# Fitting a Helical Minibinder to Snapin

The surface covered by this binder ran along two helices of Snapin, a SNARE-associated protein. It was a long strip of leucine, valine and isoleucine side chains, interspersed with polar and charged groups. The binder, 64 residues long, laid two helices of its own against it.

Target sequence: MAAASSAAVSGAGTPVAGPAGRDLFAEGLLEFLRPAVQQLDSHVHAVRESQVELREQIDNLATELCRINEDQKVALDLDPYVKKLLNARRRVVLVNNILQNAQERLRRLNHSVAKETARRRAMLDSGVYPPGSPSK

Starting binder: SNPRAVFVEVVTPLIDPAKDVLSRYGGKISGEHNRTLRSMLSSIKASKRVLERKKRAVDEAQAQ

Predicted complex (target, then binder):
Amino acid sequence: MAAASSAAVSGAGTPVAGPAGRDLFAEGLLEFLRPAVQQLDSHVHAVRESQVELREQIDNLATELCRINEDQKVALDLDPYVKKLLNARRRVVLVNNILQNAQERLRRLNHSVAKETARRRAMLDSGVYPPGSPSK
Amino acid sequence: SNPRAVFVEVVTPLIDPAKDVLSRYGGKISGEHNRTLRSMLSSIKASKRVLERKKRAVDEAQAQ
Repeated sequence: MAAASSAAVSGAGTPVAGPAGRDLFAEGLLEFLRPAVQQLDSHVHAVRESQVELREQIDNLATELCRINEDQKVALDLDPYVKKLLNARRRVVLVNNILQNAQERLRRLNHSVAKETARRRAMLDSGVYPPGSPSK
Repeated sequence: SNPRAVFVEVVTPLIDPAKDVLSRYGGKISGEHNRTLRSMLSSIKASKRVLERKKRAVDEAQAQ
């Protein structure tokens, strides 16, 4: 009862006592986390876009080295440089896969946060489950 | 996995091939090829700066 009165202030940063306060605190935390998860996902996506562009630049450079080798009358040993480019391309693909996995994890987290937020609002709006019920 | 370590390894070696070809063979290749390689090197340097800026944004978002 007294904790419910304290919660009327919409206290930021103090844990609330009681089941209704726990749901409100959890909803507040979920709402705080959701924009942060979305922002991180957006920045990771921007990095992946730049890595795709970098891969294209690697491909273009490898192509230019091949053109130079075909066009020149003097034998040039470009194999070491092509090998370095292929290794760099392989590493770009690896990093992109790692970032894709990270984005999938962030998207699953964002979905879970959105789903839990909607569930808690439906429970509060409907009144079907009294606050503080020890039910599952 | 450590995205910072992998990122540094990927970006660093991309500049060297173009720079090395220009340094070693610049006098032996056509002017057109020289200009193309220099343009590609400039583009890669710009892309590196953009990628570094975007990576800092990821680091800052993770710190929040």

All structures and effects described here came from a structural model and are plausible predictions that no experiment has checked. Each mutant was made from, and compared with, the best design up to that point, called the reference. Substitutions always refer to the binder.

## 1. R4→Y

R4, near the start of the binder's first helix, had no stable contact with Snapin. Tyrosine in its place was predicted to strengthen binding greatly, and the mutant became the reference.

Y4 rested against target V47, and the binder shifted. Binder P3 and F7 also reached target V47, and F7 met target S50, while binder P17 left target K84 and L85 and binder A18 left target L61. The ring probably suited the nonpolar valine better than a charged arginine did, helping to seat this end of the helix.

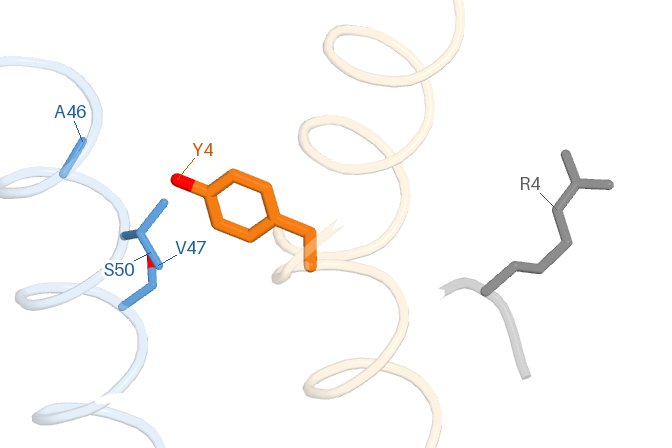
R4→Y is shown near target A46, V47 and S50, with the old binder laid onto the new pose, the old side chain gray, the new one orange and target residues blue. Each close-up shows one of several predicted models, with close polar atoms joined by dashes; a bond that most other predictions lack is treated as absent in the text.

## 2. I44→F

I44, in the second helix, only grazed target Q57 and L61. With phenylalanine, computed binding stayed about level, and I44 was retained. The ring packed against target Q57, I58 and L61, so there appeared to be room for it, but the added contact brought no evident benefit.

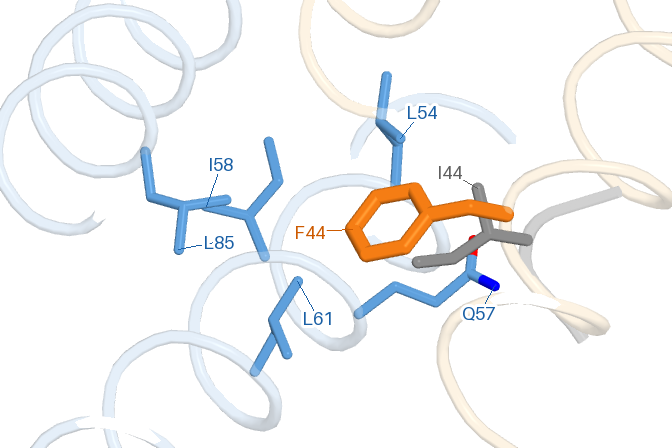
I44→F is shown among target L54, Q57, I58, L61 and L85.

## 3. I44→M

The same isoleucine, with its marginal hold on target Q57 and L61, was next changed to methionine. The model found little difference, and the reference stood. M44 lay against target L61, while binder Y25 lost contact with target L78. Position 44 seemed tolerant of different hydrophobic shapes.

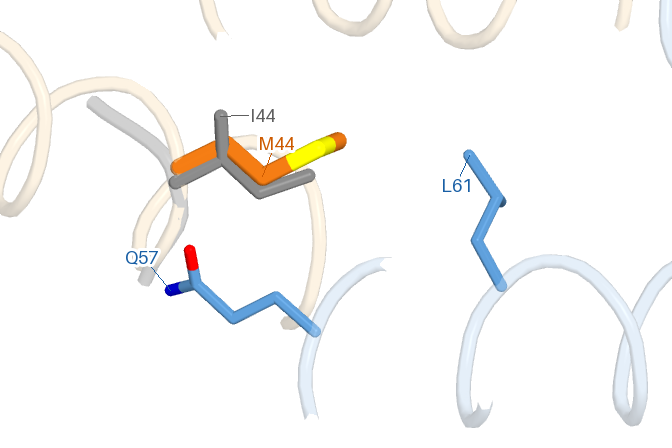
I44→M is shown beside target Q57 and L61.

## 4. Y25→S

Y25, late in the first helix, leaned on target L76 and L78. Computed binding went down with serine, so the tyrosine stayed. S25 merely brushed target L76. Binder V21 also lost contact with target Y81, and binder S43 lost its backbone hydrogen bond to target Q57. Serine was probably too small and polar to cover the leucines and steady the surrounding interface.

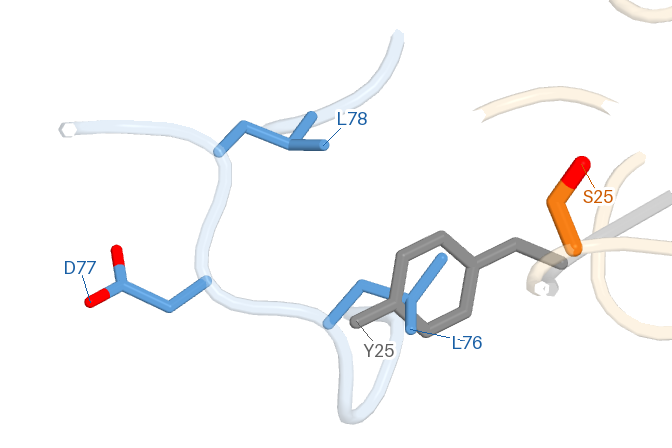
Y25→S appears with target L76, D77 and L78.

## 5. V10→I

V10, in the first helix, sat among target L54, A88, R91 and V92. Isoleucine made the design less likely to bind, by the model, and was not kept. It touched the same residues, so the contacts alone did not explain the decline. The site may have been too snug for an extra carbon.

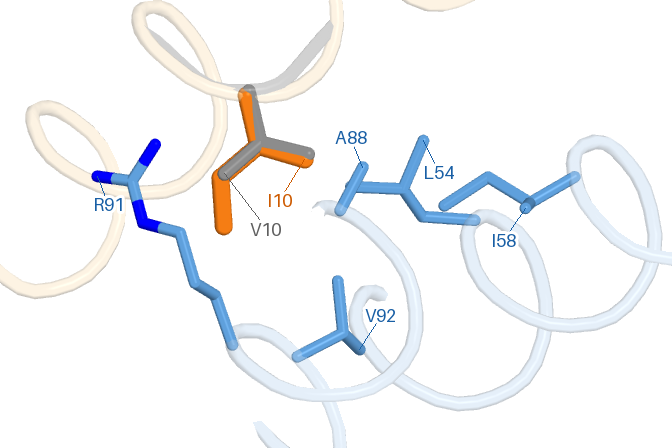
V10→I is drawn with target L54, I58, A88, R91 and V92.

## 6. V10→F

Phenylalanine then replaced that valine between target L54, A88, R91 and V92. The substitution was predicted to weaken binding, and V10 remained.

F10 reached target V95 but no longer met A88. Although binder I44 gained contact with target Q57, the salt bridge from binder E9 to target R91 disappeared, as did the hydrogen bond from binder K54 to target S50. Both larger residues had now fared worse than valine, suggesting limited space.

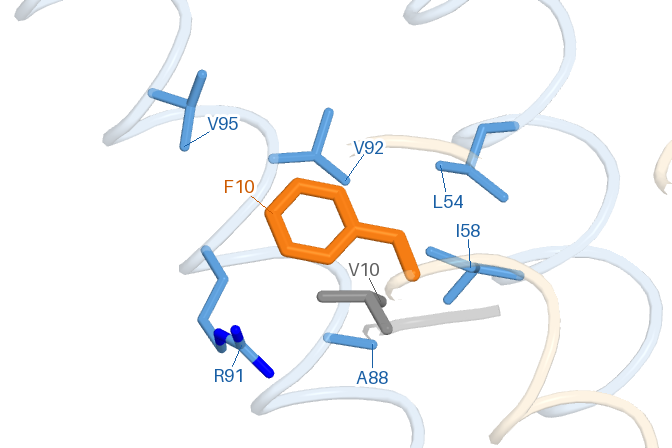
V10→F is drawn with target L54, I58, A88, R91, V92 and V95.

## 7. R24→W

R24, in the first helix, made only glancing contact with target Y81. Tryptophan sent computed binding sharply down and was discarded. The model could not place this mutant reliably, so its contacts offered no explanation. A bulky, rigid ring may have fitted poorly where a flexible, charged chain could turn toward water.

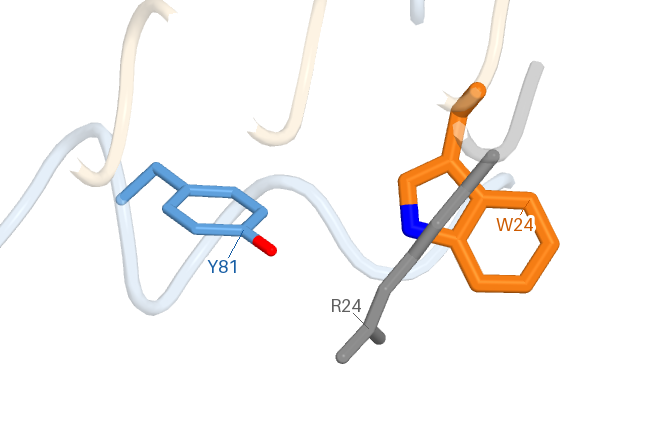
R24→W is shown by target Y81, with the mutant laid onto the reference pose.

## 8. K54→Q

K54, in the second helix, formed a hydrogen bond with target S50. By the model, the glutamine mutant was far less likely to bind, and lysine was retained. Q54 made no lasting contact with Snapin. Its shorter side chain probably could not reach the serine, although the loss of positive charge may also have mattered.

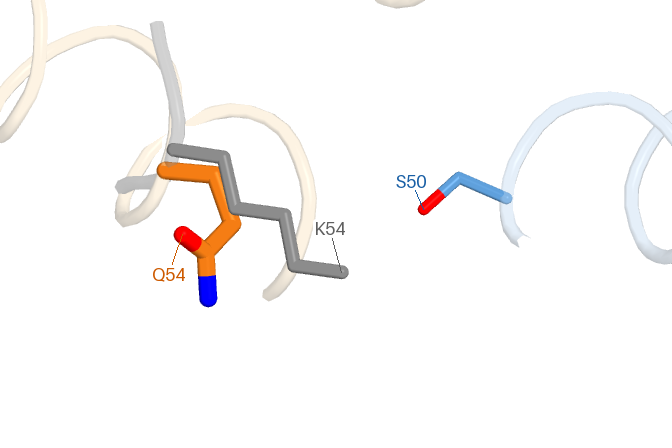
K54→Q appears with target S50.

## 9. Y4→M

Y4, carried since the first mutant, rested on target V47. Methionine was predicted to weaken binding severely, leaving the reference unchanged. No dependable bound arrangement emerged. Since both arginine and methionine fell well short of tyrosine, this position seemed to favor a broad ring over a flexible chain, even a nonpolar one.

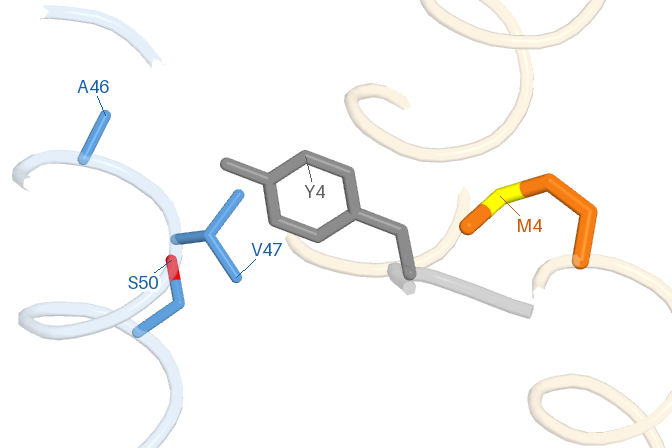
Y4→M is overlaid on the reference pose near target A46, V47 and S50.

## 10. V21→E

V21, in the first helix, nestled against target L65 and Y81. Computed binding fell steeply with glutamate, which was rejected. The binder's position became uncertain. A likely cause was the cost of stripping water from a carboxylate and pressing it against a largely hydrophobic patch.

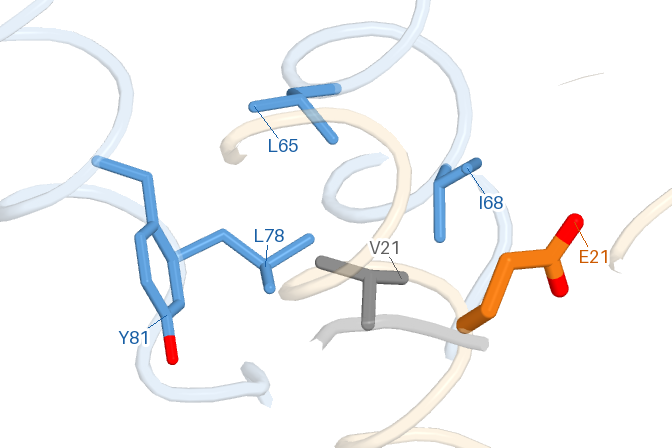
V21→E is overlaid on the reference pose among target L65, I68, L78 and Y81.

## 11. K28→R

K28, at the end of the first helix, lightly touched target Q72. Arginine left predicted binding essentially unchanged and was not adopted. R28 skimmed target Q72 and L76. Exchanging one long, positive side chain for another probably mattered little at so peripheral a site.

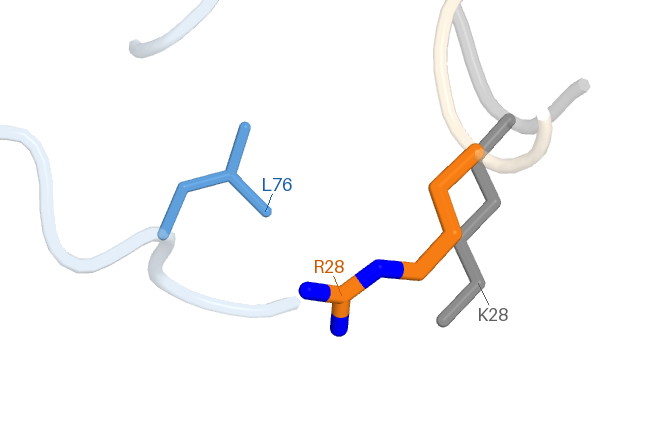
K28→R is shown near target L76.

## 12. S47→R

Binder S47, in the second helix, was hydrogen-bonded to target Q57. With arginine, the model rated binding much less likely, so serine stayed. The mutant had no well-defined placement on Snapin. The long, charged side chain may have crowded a spot where a small hydroxyl had paired with the glutamine amide.

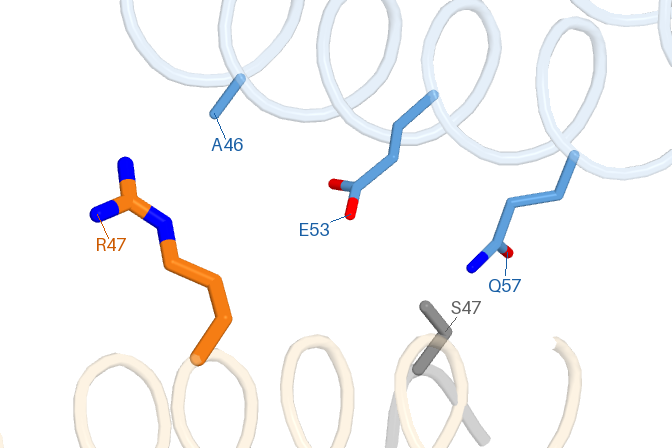
S47→R is superimposed on the reference pose with target A46, E53 and Q57.

## 13. P13→E

P13 lay within the first helix and had no consistent partner on the target. Computed binding went up with glutamate, and this mutant, which also carried Y4, became the reference.

E13 formed a salt bridge with target R91, which already paired with binder E9 one helical turn away. The added charge attraction was a likely source of the gain. Removing proline may also have steadied the helix, and this substitution could not separate the two effects.

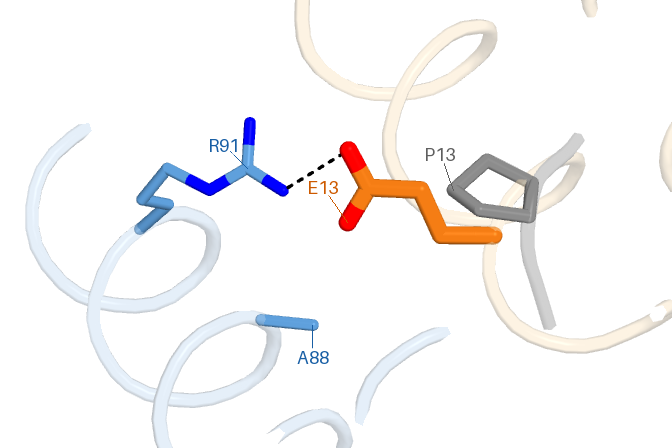
P13→E appears beside target A88 and R91.

## 14. S43→G

S43, in the second helix, hydrogen-bonded to target Q57 through both its backbone and its side chain. Glycine made no appreciable difference to computed binding and was not carried forward. The backbone bond persisted, suggesting that the serine hydroxyl contributed little.

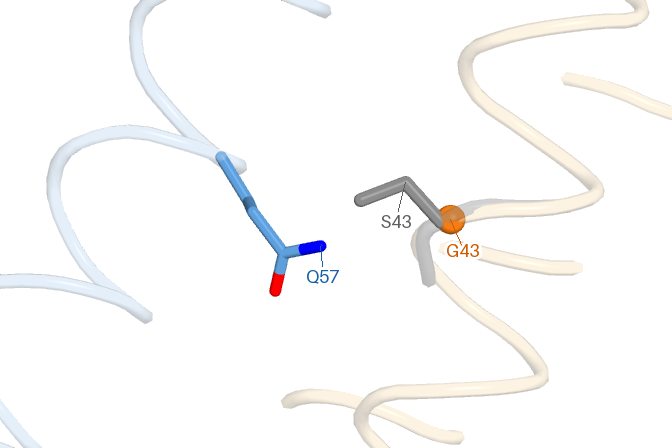
S43→G is shown with target Q57.

## 15. V6→F

V6, early in the first helix, contacted target V95. The phenylalanine mutant was about as likely to bind as the reference, by the model, and valine was kept. F6 spread across target R91, V92 and V95, but binder V10 lost contact with target A88. The gain and the loss may have offset each other.

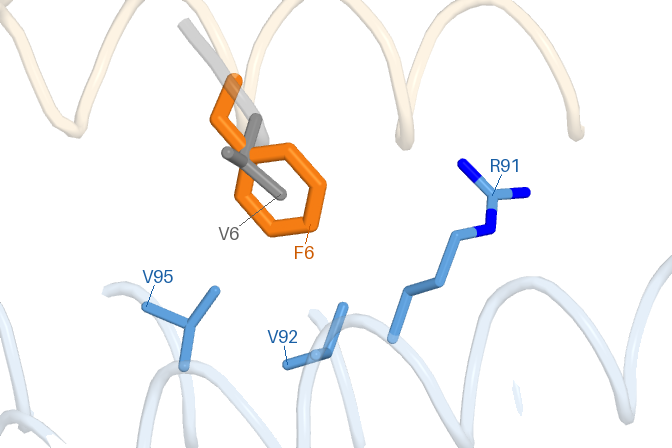
V6→F is drawn with target R91, V92 and V95.

## 16. D20→P

D20, in the first helix, lay against target Y81. A large drop in computed binding followed the change to proline, and the reference was retained. The model gave no trustworthy pose. Proline lacks the amide hydrogen used in helical hydrogen bonding, so it may have distorted the segment facing target Y81, especially with binder P17 nearby.

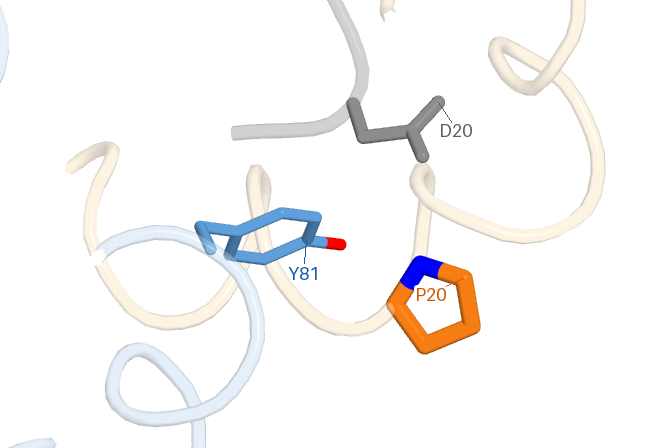
D20→P is superimposed on the reference pose beside target Y81.

## The final design and the preferences of Snapin

The best design of the series was mutant 13, R4→Y + P13→E, which was predicted to bind far better than the starting binder and had a confidently modelled interface.

Final binder: SNPYAVFVEVVTELIDPAKDVLSRYGGKISGEHNRTLRSMLSSIKASKRVLERKKRAVDEAQAQ

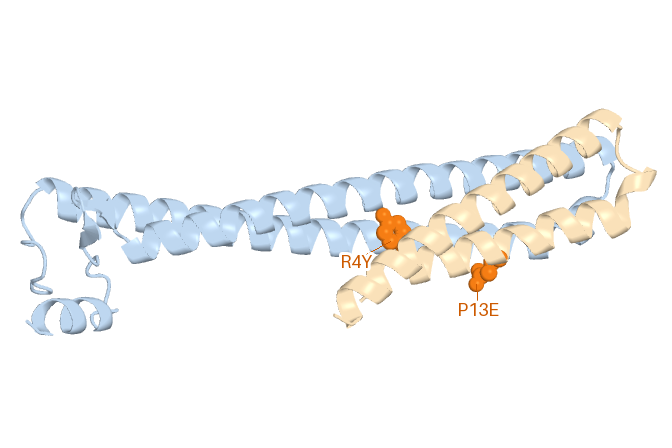
The final complex is shown with Snapin pale blue, the binder pale orange and the side chains from R4→Y + P13→E as orange spheres.

On the binder's first helix, the predictions favored tyrosine at position 4 against target V47, a compact valine at 10, and glutamate at 13 joining E9 at target R91. Farther along, they favored nonpolar V21 and aromatic Y25 over the patch formed by target L65, L78 and Y81. On the second helix, they preferred a small serine at 47 for target Q57 and a long, positive lysine at 54 for target S50. Binder F7, H33, L37 and M40 also made substantial contact, but were never varied.

The substitutions tried at binder positions 6, 28, 43 and 44 made little predicted difference, even when they added contact. The model argued against extra bulk at 10, a flexible chain at 4, proline at 20, negative charge at 21, tryptophan at 24, serine at 25, arginine at 47 and glutamine at 54.